The target, a DUF6221 family protein from an unclassified Rhodococcus: MNITDFIEARLREDESIARQALHPDAKEPGVWMTEHHNSQYNDEPDRCHIAEDRKGHYWDVANEVYIPNAEHMARHDPARVLREVNAKRTTLTLLEHWPSWAVPGYDGNLPVRIALRHMAAVYADHPDYDPTWA

The starting design, a 64-residue minibinder: GFSKEEKAEAKARLIPIAIIENADEIAAVSDSGDPDAIPSLADRIAEQVKERFEKYLEKHEKKS

Structure prediction before any mutation:
Amino acid sequence: MNITDFIEARLREDESIARQALHPDAKEPGVWMTEHHNSQYNDEPDRCHIAEDRKGHYWDVANEVYIPNAEHMARHDPARVLREVNAKRTTLTLLEHWPSWAVPGYDGNLPVRIALRHMAAVYADHPDYDPTWA
Amino acid sequence: GFSKEEKAEAKARLIPIAIIENADEIAAVSDSGDPDAIPSLADRIAEQVKERFEKYLEKHEKKS
Repeated sequence: MNITDFIEARLREDESIARQALHPDAKEPGVWMTEHHNSQYNDEPDRCHIAEDRKGHYWDVANEVYIPNAEHMARHDPARVLREVNAKRTTLTLLEHWPSWAVPGYDGNLPVRIALRHMAAVYADHPDYDPTWA
Repeated sequence: GFSKEEKAEAKARLIPIAIIENADEIAAVSDSGDPDAIPSLADRIAEQVKERFEKYLEKHEKKS
């Protein structure tokens, strides 16, 4: 599998998971926030919820998550993942059309190949990853 | 001076910067559906990378 096909496949997987997490009633699709307990009755001060605004009411995406974990999860919500996928696809398309600026004696696409290796490295744990890309 | 690999690494780091700086035009070209606009945009962004890389080399040659 060439490196571009590998990256595209991983982006399709990331997009599919993020889109499956979208709720049709969400005011802002895929936007999650932390929601803390009412302090007057809070038995779990180190935990909060992850919530989504659905038609003016907050609905729990996840309950009783340790606050640092919840902040991480809410920061990396489906909406952000979809923006990241779109940015990576745009980058990949530009790299595929990148002009060759070779000087005599150079491989004119070496910077592009290195940039592709950096993008692929995000997915180095995937079984289809080729270790020679490192 | 810089090795061939070091120059390629420096240029590779500049590509995402240039893409981010042109993100609005990239989105507009993508939405237009005009396949002929992509190579022209890639040329313009590659020129920006070249200019940034030349400035990078100039600064580091003055320090060495």

The site covered two helical stretches of the target, Thr90 to His97 and Leu110 to His118, and the loop between them, which carried Trp98, Pro99, Trp101, Gly105 and Tyr106. Below, residues numbered up to 64 are the binder's and higher numbers are the target's. All structures and binding effects described here were computed, not measured.

Round 1 made the changes E5Q and A23S in the binder's first helix. The starting design had no reliable placement on the target, so neither old residue had contacts to describe. Predicted binding was weaker. The variant could not be placed either, leaving no structural explanation.

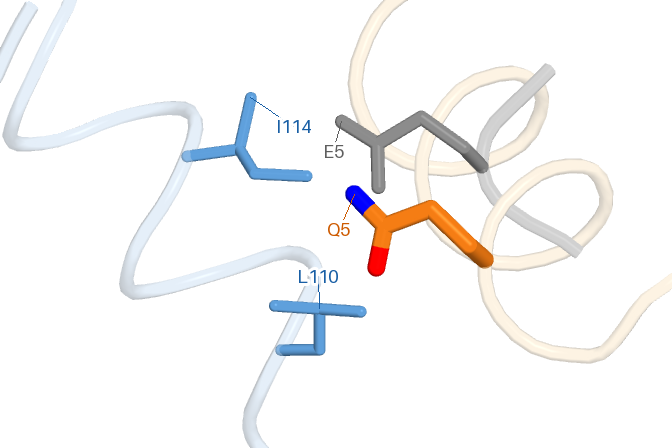
E5Q near target Leu110 and Ile114, with the old side chain in gray, the new one in orange and target residues in blue. Throughout, dashed lines are the polar contacts of just the one model drawn; a bond that most other predictions lack is treated as absent in the text.

Round 2 returned to the start and tried I26S in the first helix with A46N in the second, again with no trustworthy contacts to go on. Predicted affinity decreased. Both side chains became more polar, but the binding mode stayed uncertain, and the starting design remained the current lead.

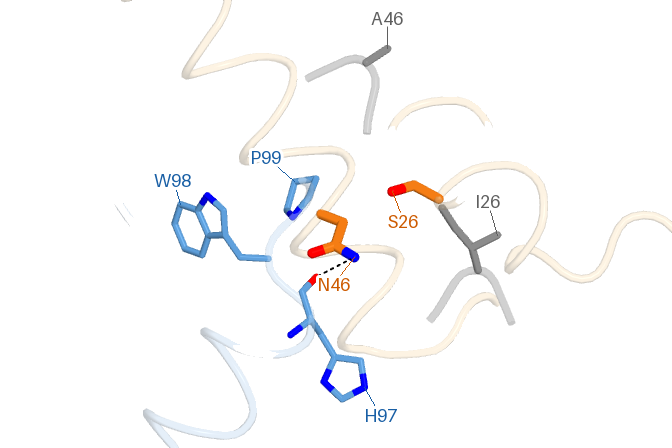
A46N and I26S with target His97, Trp98 and Pro99, the old binder superimposed on the new pose.

Round 3 paired P16L in the first helix with D43N in the second, where neither old residue had a defined partner. Predicted binding was far stronger, and this became the current lead. The binder now had a credible pose, with Leu16 against target Ala115 and His118, and Asn43 resting on Trp101 and hydrogen bonding to it. Proline lacks the backbone NH that a helix uses for hydrogen bonding, so leucine may have steadied the helix while adding nonpolar surface. The two changes were not tested separately, however.

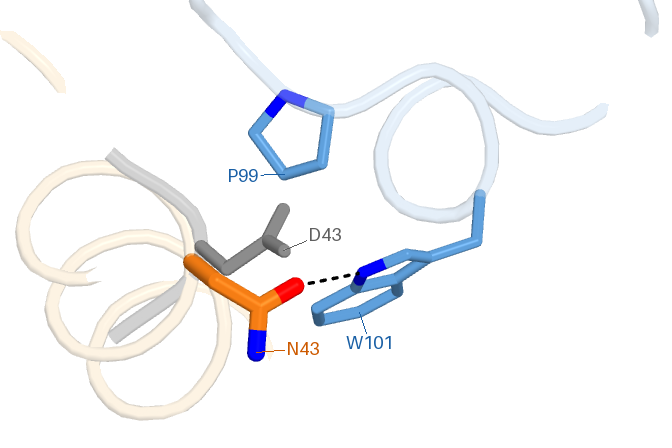
D43N beside target Pro99 and Trp101.

Round 4 put P39K and A46N into the second helix. Pro39 had rested on target His97, and Ala46 on Trp98, Pro99 and Trp101. The pair was predicted to weaken binding. Asn46 added hydrogen bonds to both tryptophans, but Lys39 only grazed His97, Ala42 lost that histidine, and Asn43 lost its bond to Trp101. Binder Lys11 also switched its hydrogen bond from the Ala102 backbone to Tyr106. Poorer packing around His97 may have outweighed the gains.

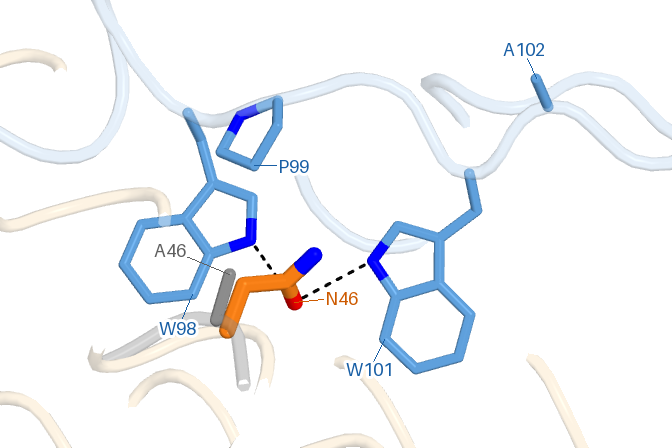
A46N among target Trp98, Pro99, Trp101 and Ala102.

Round 5 combined A12R, R13Q and L16I in the first helix. Ala12 had nestled among target Pro111, Ile114 and Ala115, Arg13 had brushed His118, and Leu16 had covered Ala115 and His118. This variant was predicted to bind far worse and could no longer be placed reliably. A long, charged arginine plausibly did not fit where a methyl group had sat, though the other changes may have contributed.

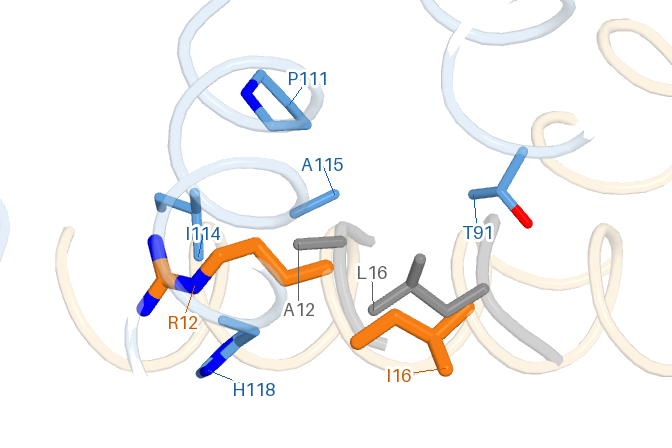
A12R and L16I, with the variant overlaid on the earlier pose, near target Pro111, Ile114, Ala115 and His118.

In round 6, E9Q and L16F altered two partners of target His118: Glu9 had hydrogen bonded to it, and Leu16 had lain against it and Ala115. Predicted affinity decreased. Gln9 touched Ile114 in place of making that bond. Phe16 kept the leucine's partners and reached Met119, but binder Ile19 came off Leu95. The extra reach apparently did not repay those losses.

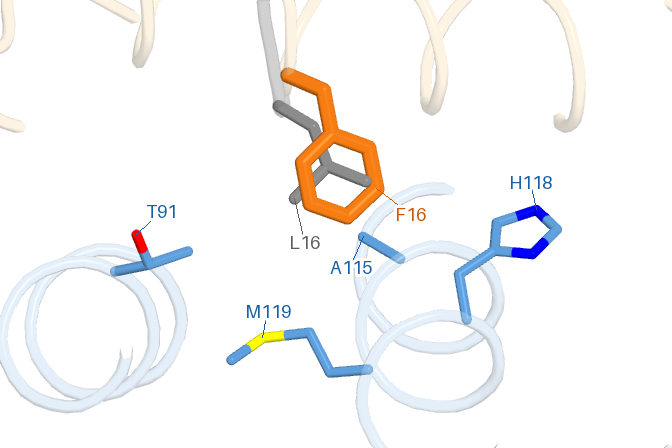
L16F with target Thr91, Ala115, His118 and Met119.

Round 7 tried A8M and P39E, one in each helix. Ala8 had contacted target Leu110 and Pro111, and Pro39 had contacted His97. Predicted binding was much weaker, with no dependable pose. Methionine may have been too large for a close approach, or glutamate a poor substitute for the proline ring, but there were no contacts to decide between these ideas.

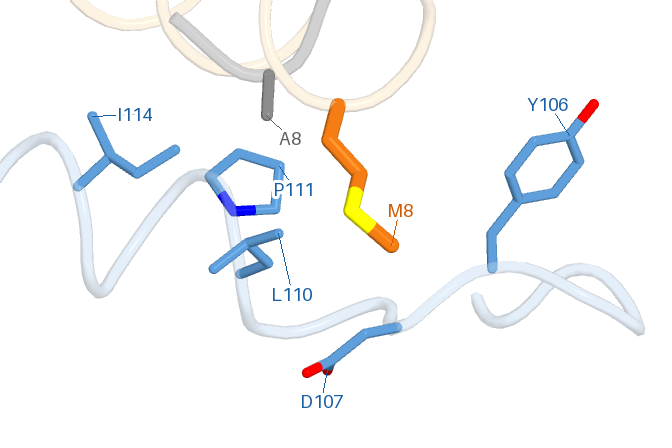
A8M near target Tyr106, Leu110, Pro111 and Ile114.

Round 8 enlarged two first-helix residues through A12V and L16F. Ala12 had faced target Pro111, Ile114 and Ala115, with Leu16 a turn along on Ala115 and His118. Predicted affinity decreased sharply. Val12 kept the same partners, but Phe16 held only Ala115. Binder Ala8 left Pro111, and the hydrogen bonds from Glu9 to His118 and from Lys11 to the Ala102 backbone disappeared. Losses spread along the helix suggested that the added bulk had pushed it out of position.

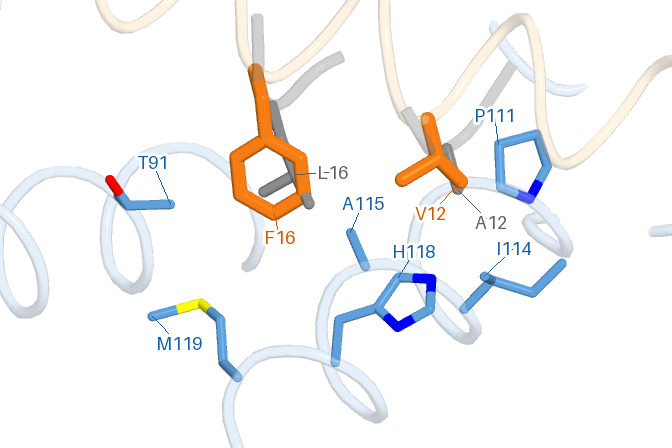
A12V and L16F facing target Pro111, Ile114, Ala115 and His118.

Round 9 neutralized two glutamates with E9A and E47Q. Glu9 had bonded to target His118, while Glu47, in the second helix, had leaned on Trp101. The design was predicted to bind worse. Gln47 stayed on Trp101, whereas Ala9 merely skimmed Ile114. As in round 6, losing the His118 hydrogen bond was a likely cost, though neither round changed Glu9 alone.

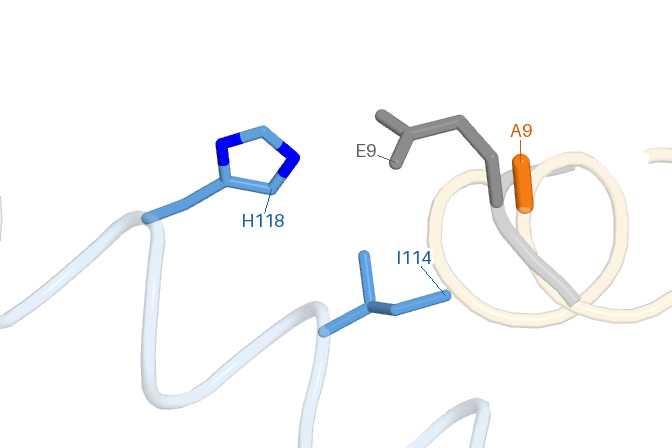
E9A beside target Ile114 and His118.

Round 10 introduced a glutamine into each helix, A27Q and I45Q. Ala27 had made glancing contact with target Thr90, and Ile45 had sat against Leu94 and Trp98. These changes were predicted to weaken binding greatly. Gln27 found a hydrogen bond to Asn86 and Lys50 reached Trp101, but Gln45 kept only Trp98. Binder Ala8 lost Pro111, and Lys11 and Asn43 lost their bonds to the target loop. A polar amide probably suited the leucine and tryptophan surface poorly.

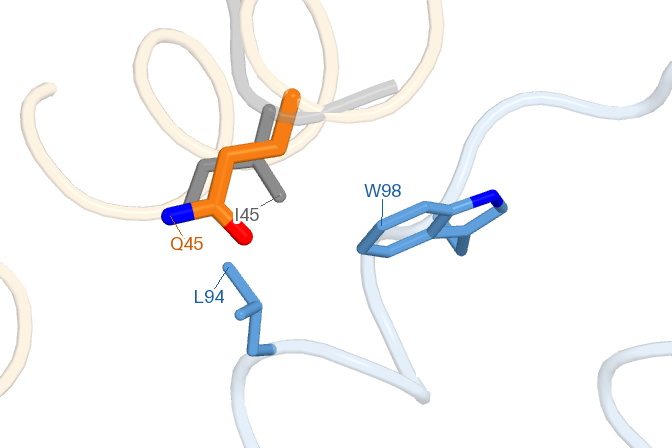
I45Q against target Leu94 and Trp98.

Round 11 combined A12V with S30L, both in the first helix. Ala12 had occupied its niche at target Pro111, Ile114 and Ala115, and Ser30 had scarcely reached Thr90. Predicted binding was far weaker, and the pose became uncertain. Every variant that enlarged position 12 had now fared badly, pointing to a tight space there, although each carried other changes too.

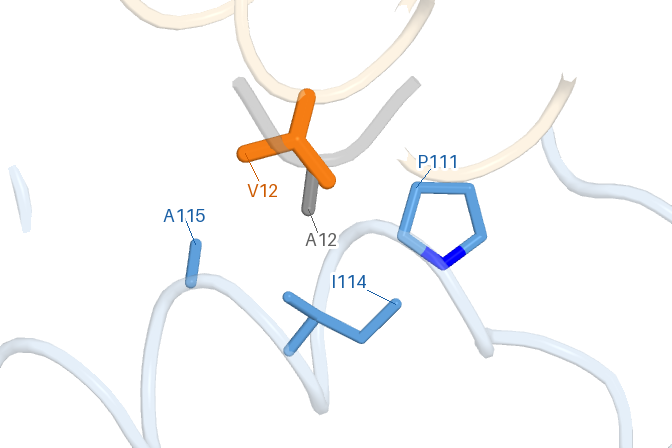
A12V among target Pro111, Ile114 and Ala115.

Round 12, still built on the round 3 design, made S30V, I45L and A46N. Ser30 had grazed target Thr90, Ile45 had touched Leu94 and Trp98, and Ala46 had touched Trp98, Pro99 and Trp101. Predicted affinity increased, and all three changes entered the current lead.

Asn46 kept the alanine's partners and hydrogen bonded to both tryptophans. Leu45 retained Trp98 alone, and Val30 lightly met Thr93. Binder Ile19 and Ala42 gained Trp98 and Lys11 gained Trp101, while Ala8 lost Pro111, Ala42 lost Leu94 and Lys11 lost its bond to Ala102. A closer fit around the tryptophans was the likely benefit, since an indole ring offers an NH for hydrogen bonding as well as a flat face for packing. Still, A46N had made the same bonds in round 4, so they did not guarantee a gain.

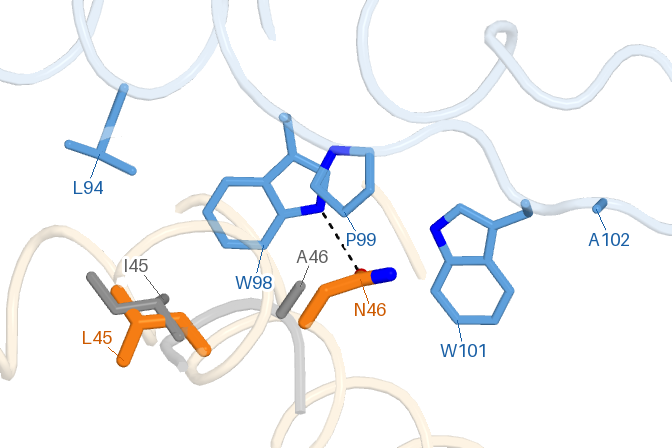
A46N and I45L with target Leu94, Trp98, Pro99 and Trp101.

Round 13 tried I26Q, L45V and N46F. Ile26 had lain on target Thr90 and Leu94, Leu45 on Trp98, and Asn46 had bonded to both tryptophans. The result was predicted to bind much worse, and no reliable complex emerged. Phenylalanine could not have supplied the asparagine's hydrogen bonds, and valine offered less reach and a lower helix preference than leucine, but the cause could not be assigned to one change.

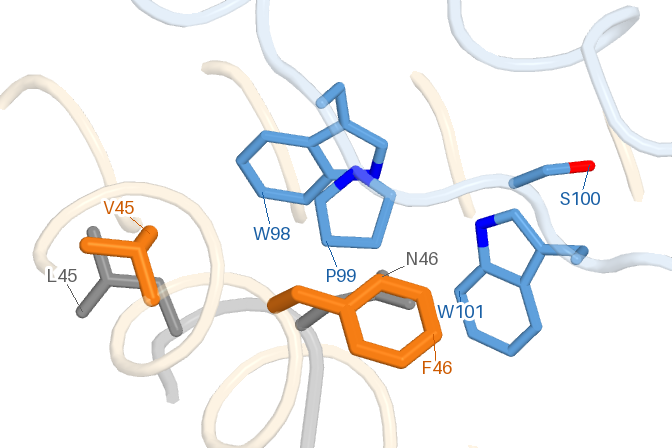
N46F and L45V beside target Trp98, Pro99, Ser100 and Trp101.

Round 14 brought K11P and L45N. Lys11, in the first helix, had stretched along target Trp101 and Pro111, and Leu45 had touched Trp98. Predicted affinity decreased steeply. Both new residues kept those partners, and binder Glu5, Lys7 and Ala8 even gained contacts, so the contacts did not explain the result. A proline within a helix and a polar residue at position 45 were both plausible costs.

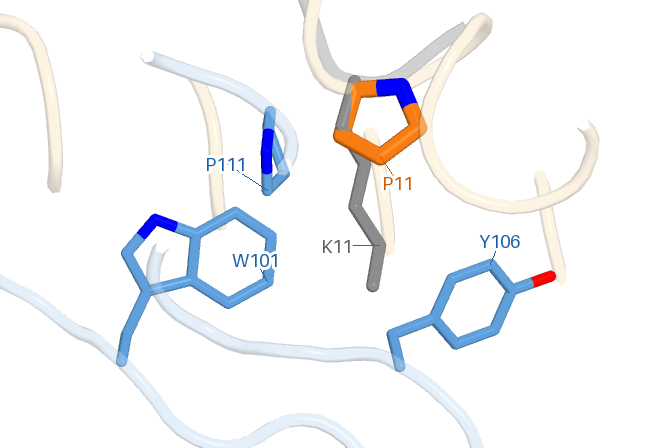
K11P near target Trp101, Tyr106 and Pro111.

Round 15 made I26N and P35E. Ile26 had covered target Thr90 and Leu94, while Pro35, in the second helix, had no consistent contact with the target. The pair was predicted to strengthen binding greatly and was carried into the current lead. Asn26 touched only Leu94, but binder Val30 now settled onto Thr90 and Thr93, and Leu41 onto Leu94. The smaller residue at 26 may have let its neighbors approach more closely. Glu35 stayed clear of the target, so any contribution was presumably indirect, through helix shape or overall charge.

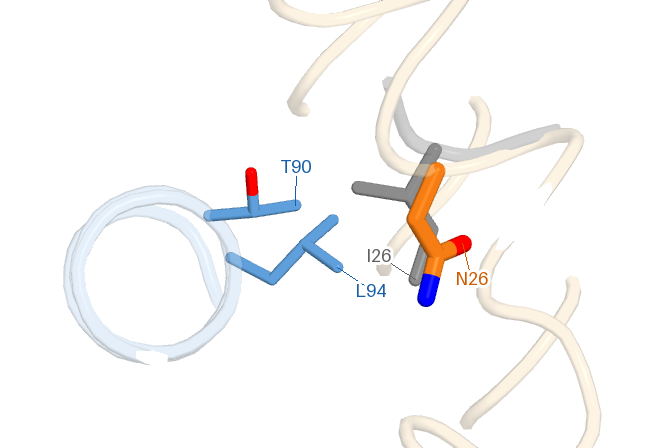
I26N with target Thr90 and Leu94.

Round 16 altered the binder's N-terminal end with F2L and K4P. Phe2, in a loop, had no lasting target contact, and Lys4, early in the first helix, had hydrogen bonded to the backbone of Gly105. Predicted binding was essentially unchanged, so the current lead stayed. Neither new residue engaged the target, suggesting that the Gly105 bond mattered little. Proline is also generally easier to accommodate at the start of a helix than within it.

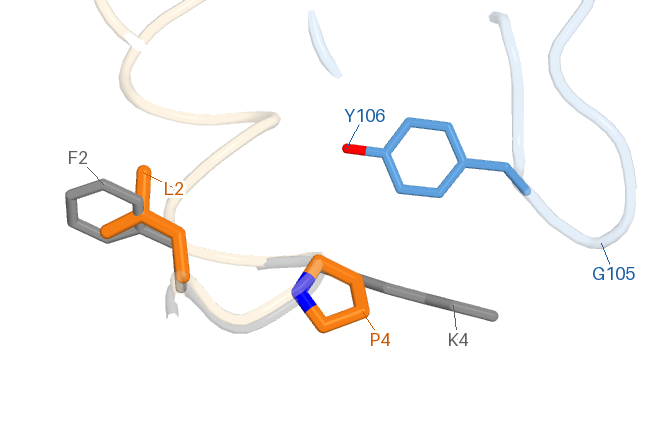
K4P and F2L with target Gly105 and Tyr106.

Round 17 made two conservative changes in the first helix, I15V and L16I. Ile15 had bridged target Trp98 and Pro111, and Leu16 had spanned Ala115 and His118. Predicted binding was weaker. Val15 kept only Trp98, and Ile16 only Ala115. Both remained hydrophobic, so side-chain length and branching probably made the difference.

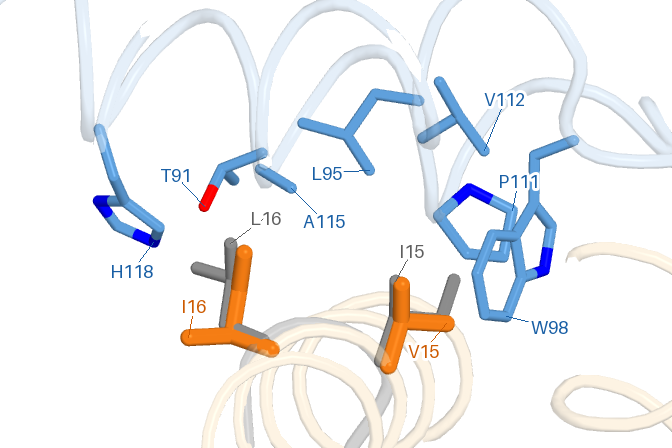
I15V and L16I near target Trp98, Pro111, Ala115 and His118.

The best design overall came from round 15 and carried P16L, I26N, S30V, P35E, D43N, I45L and A46N. It had a confidently modelled interface and was predicted to bind far better than the start.

Its sequence: GFSKEEKAEAKARLILIAIIENADENAAVVDSGDEDAIPSLANRLNEQVKERFEKYLEKHEKKS

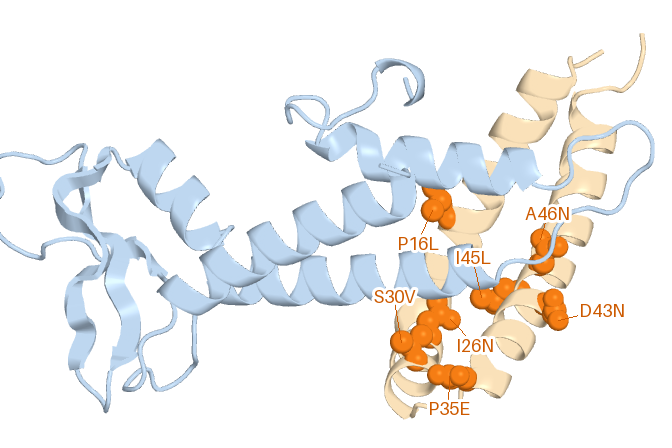
The whole final complex, with the target in pale blue, the binder in pale orange and side chains that differ from the start as orange spheres.

Against this target, the predictions favored two helices presenting a closely fitted, mostly nonpolar face with a few well-placed hydrogen bonds. On the first helix, that meant small residues at binder positions 8 and 12 against the target's Leu110 to Ala115 stretch, and glutamate at 9 for His118. It also meant aliphatic side chains with enough reach: Ile15 between Trp98 and Pro111, Leu16 on Ala115 and His118, and Ile19, which was never varied, on Thr91, Leu94, Leu95 and Trp98. Farther along, the compact Asn26 and Val30 covered Leu94, Thr90 and Thr93.

On the second helix, the predictions favored Pro39 on target His97, a leucine or isoleucine at 45 on Trp98, and Asn46 bonding to both tryptophans, with binder Val49, Lys50 and Phe53 gathered around Trp101. Glu35 and Asn43 were carried along but were not among the final contacts. The things to avoid were extra bulk at 8 and 12, isoleucine or phenylalanine at 16, loss of Glu9, charged replacements for Pro39, polar amides at 45, and proline in the body of the first helix. Since every round changed several residues, each of these preferences was an inference from combinations.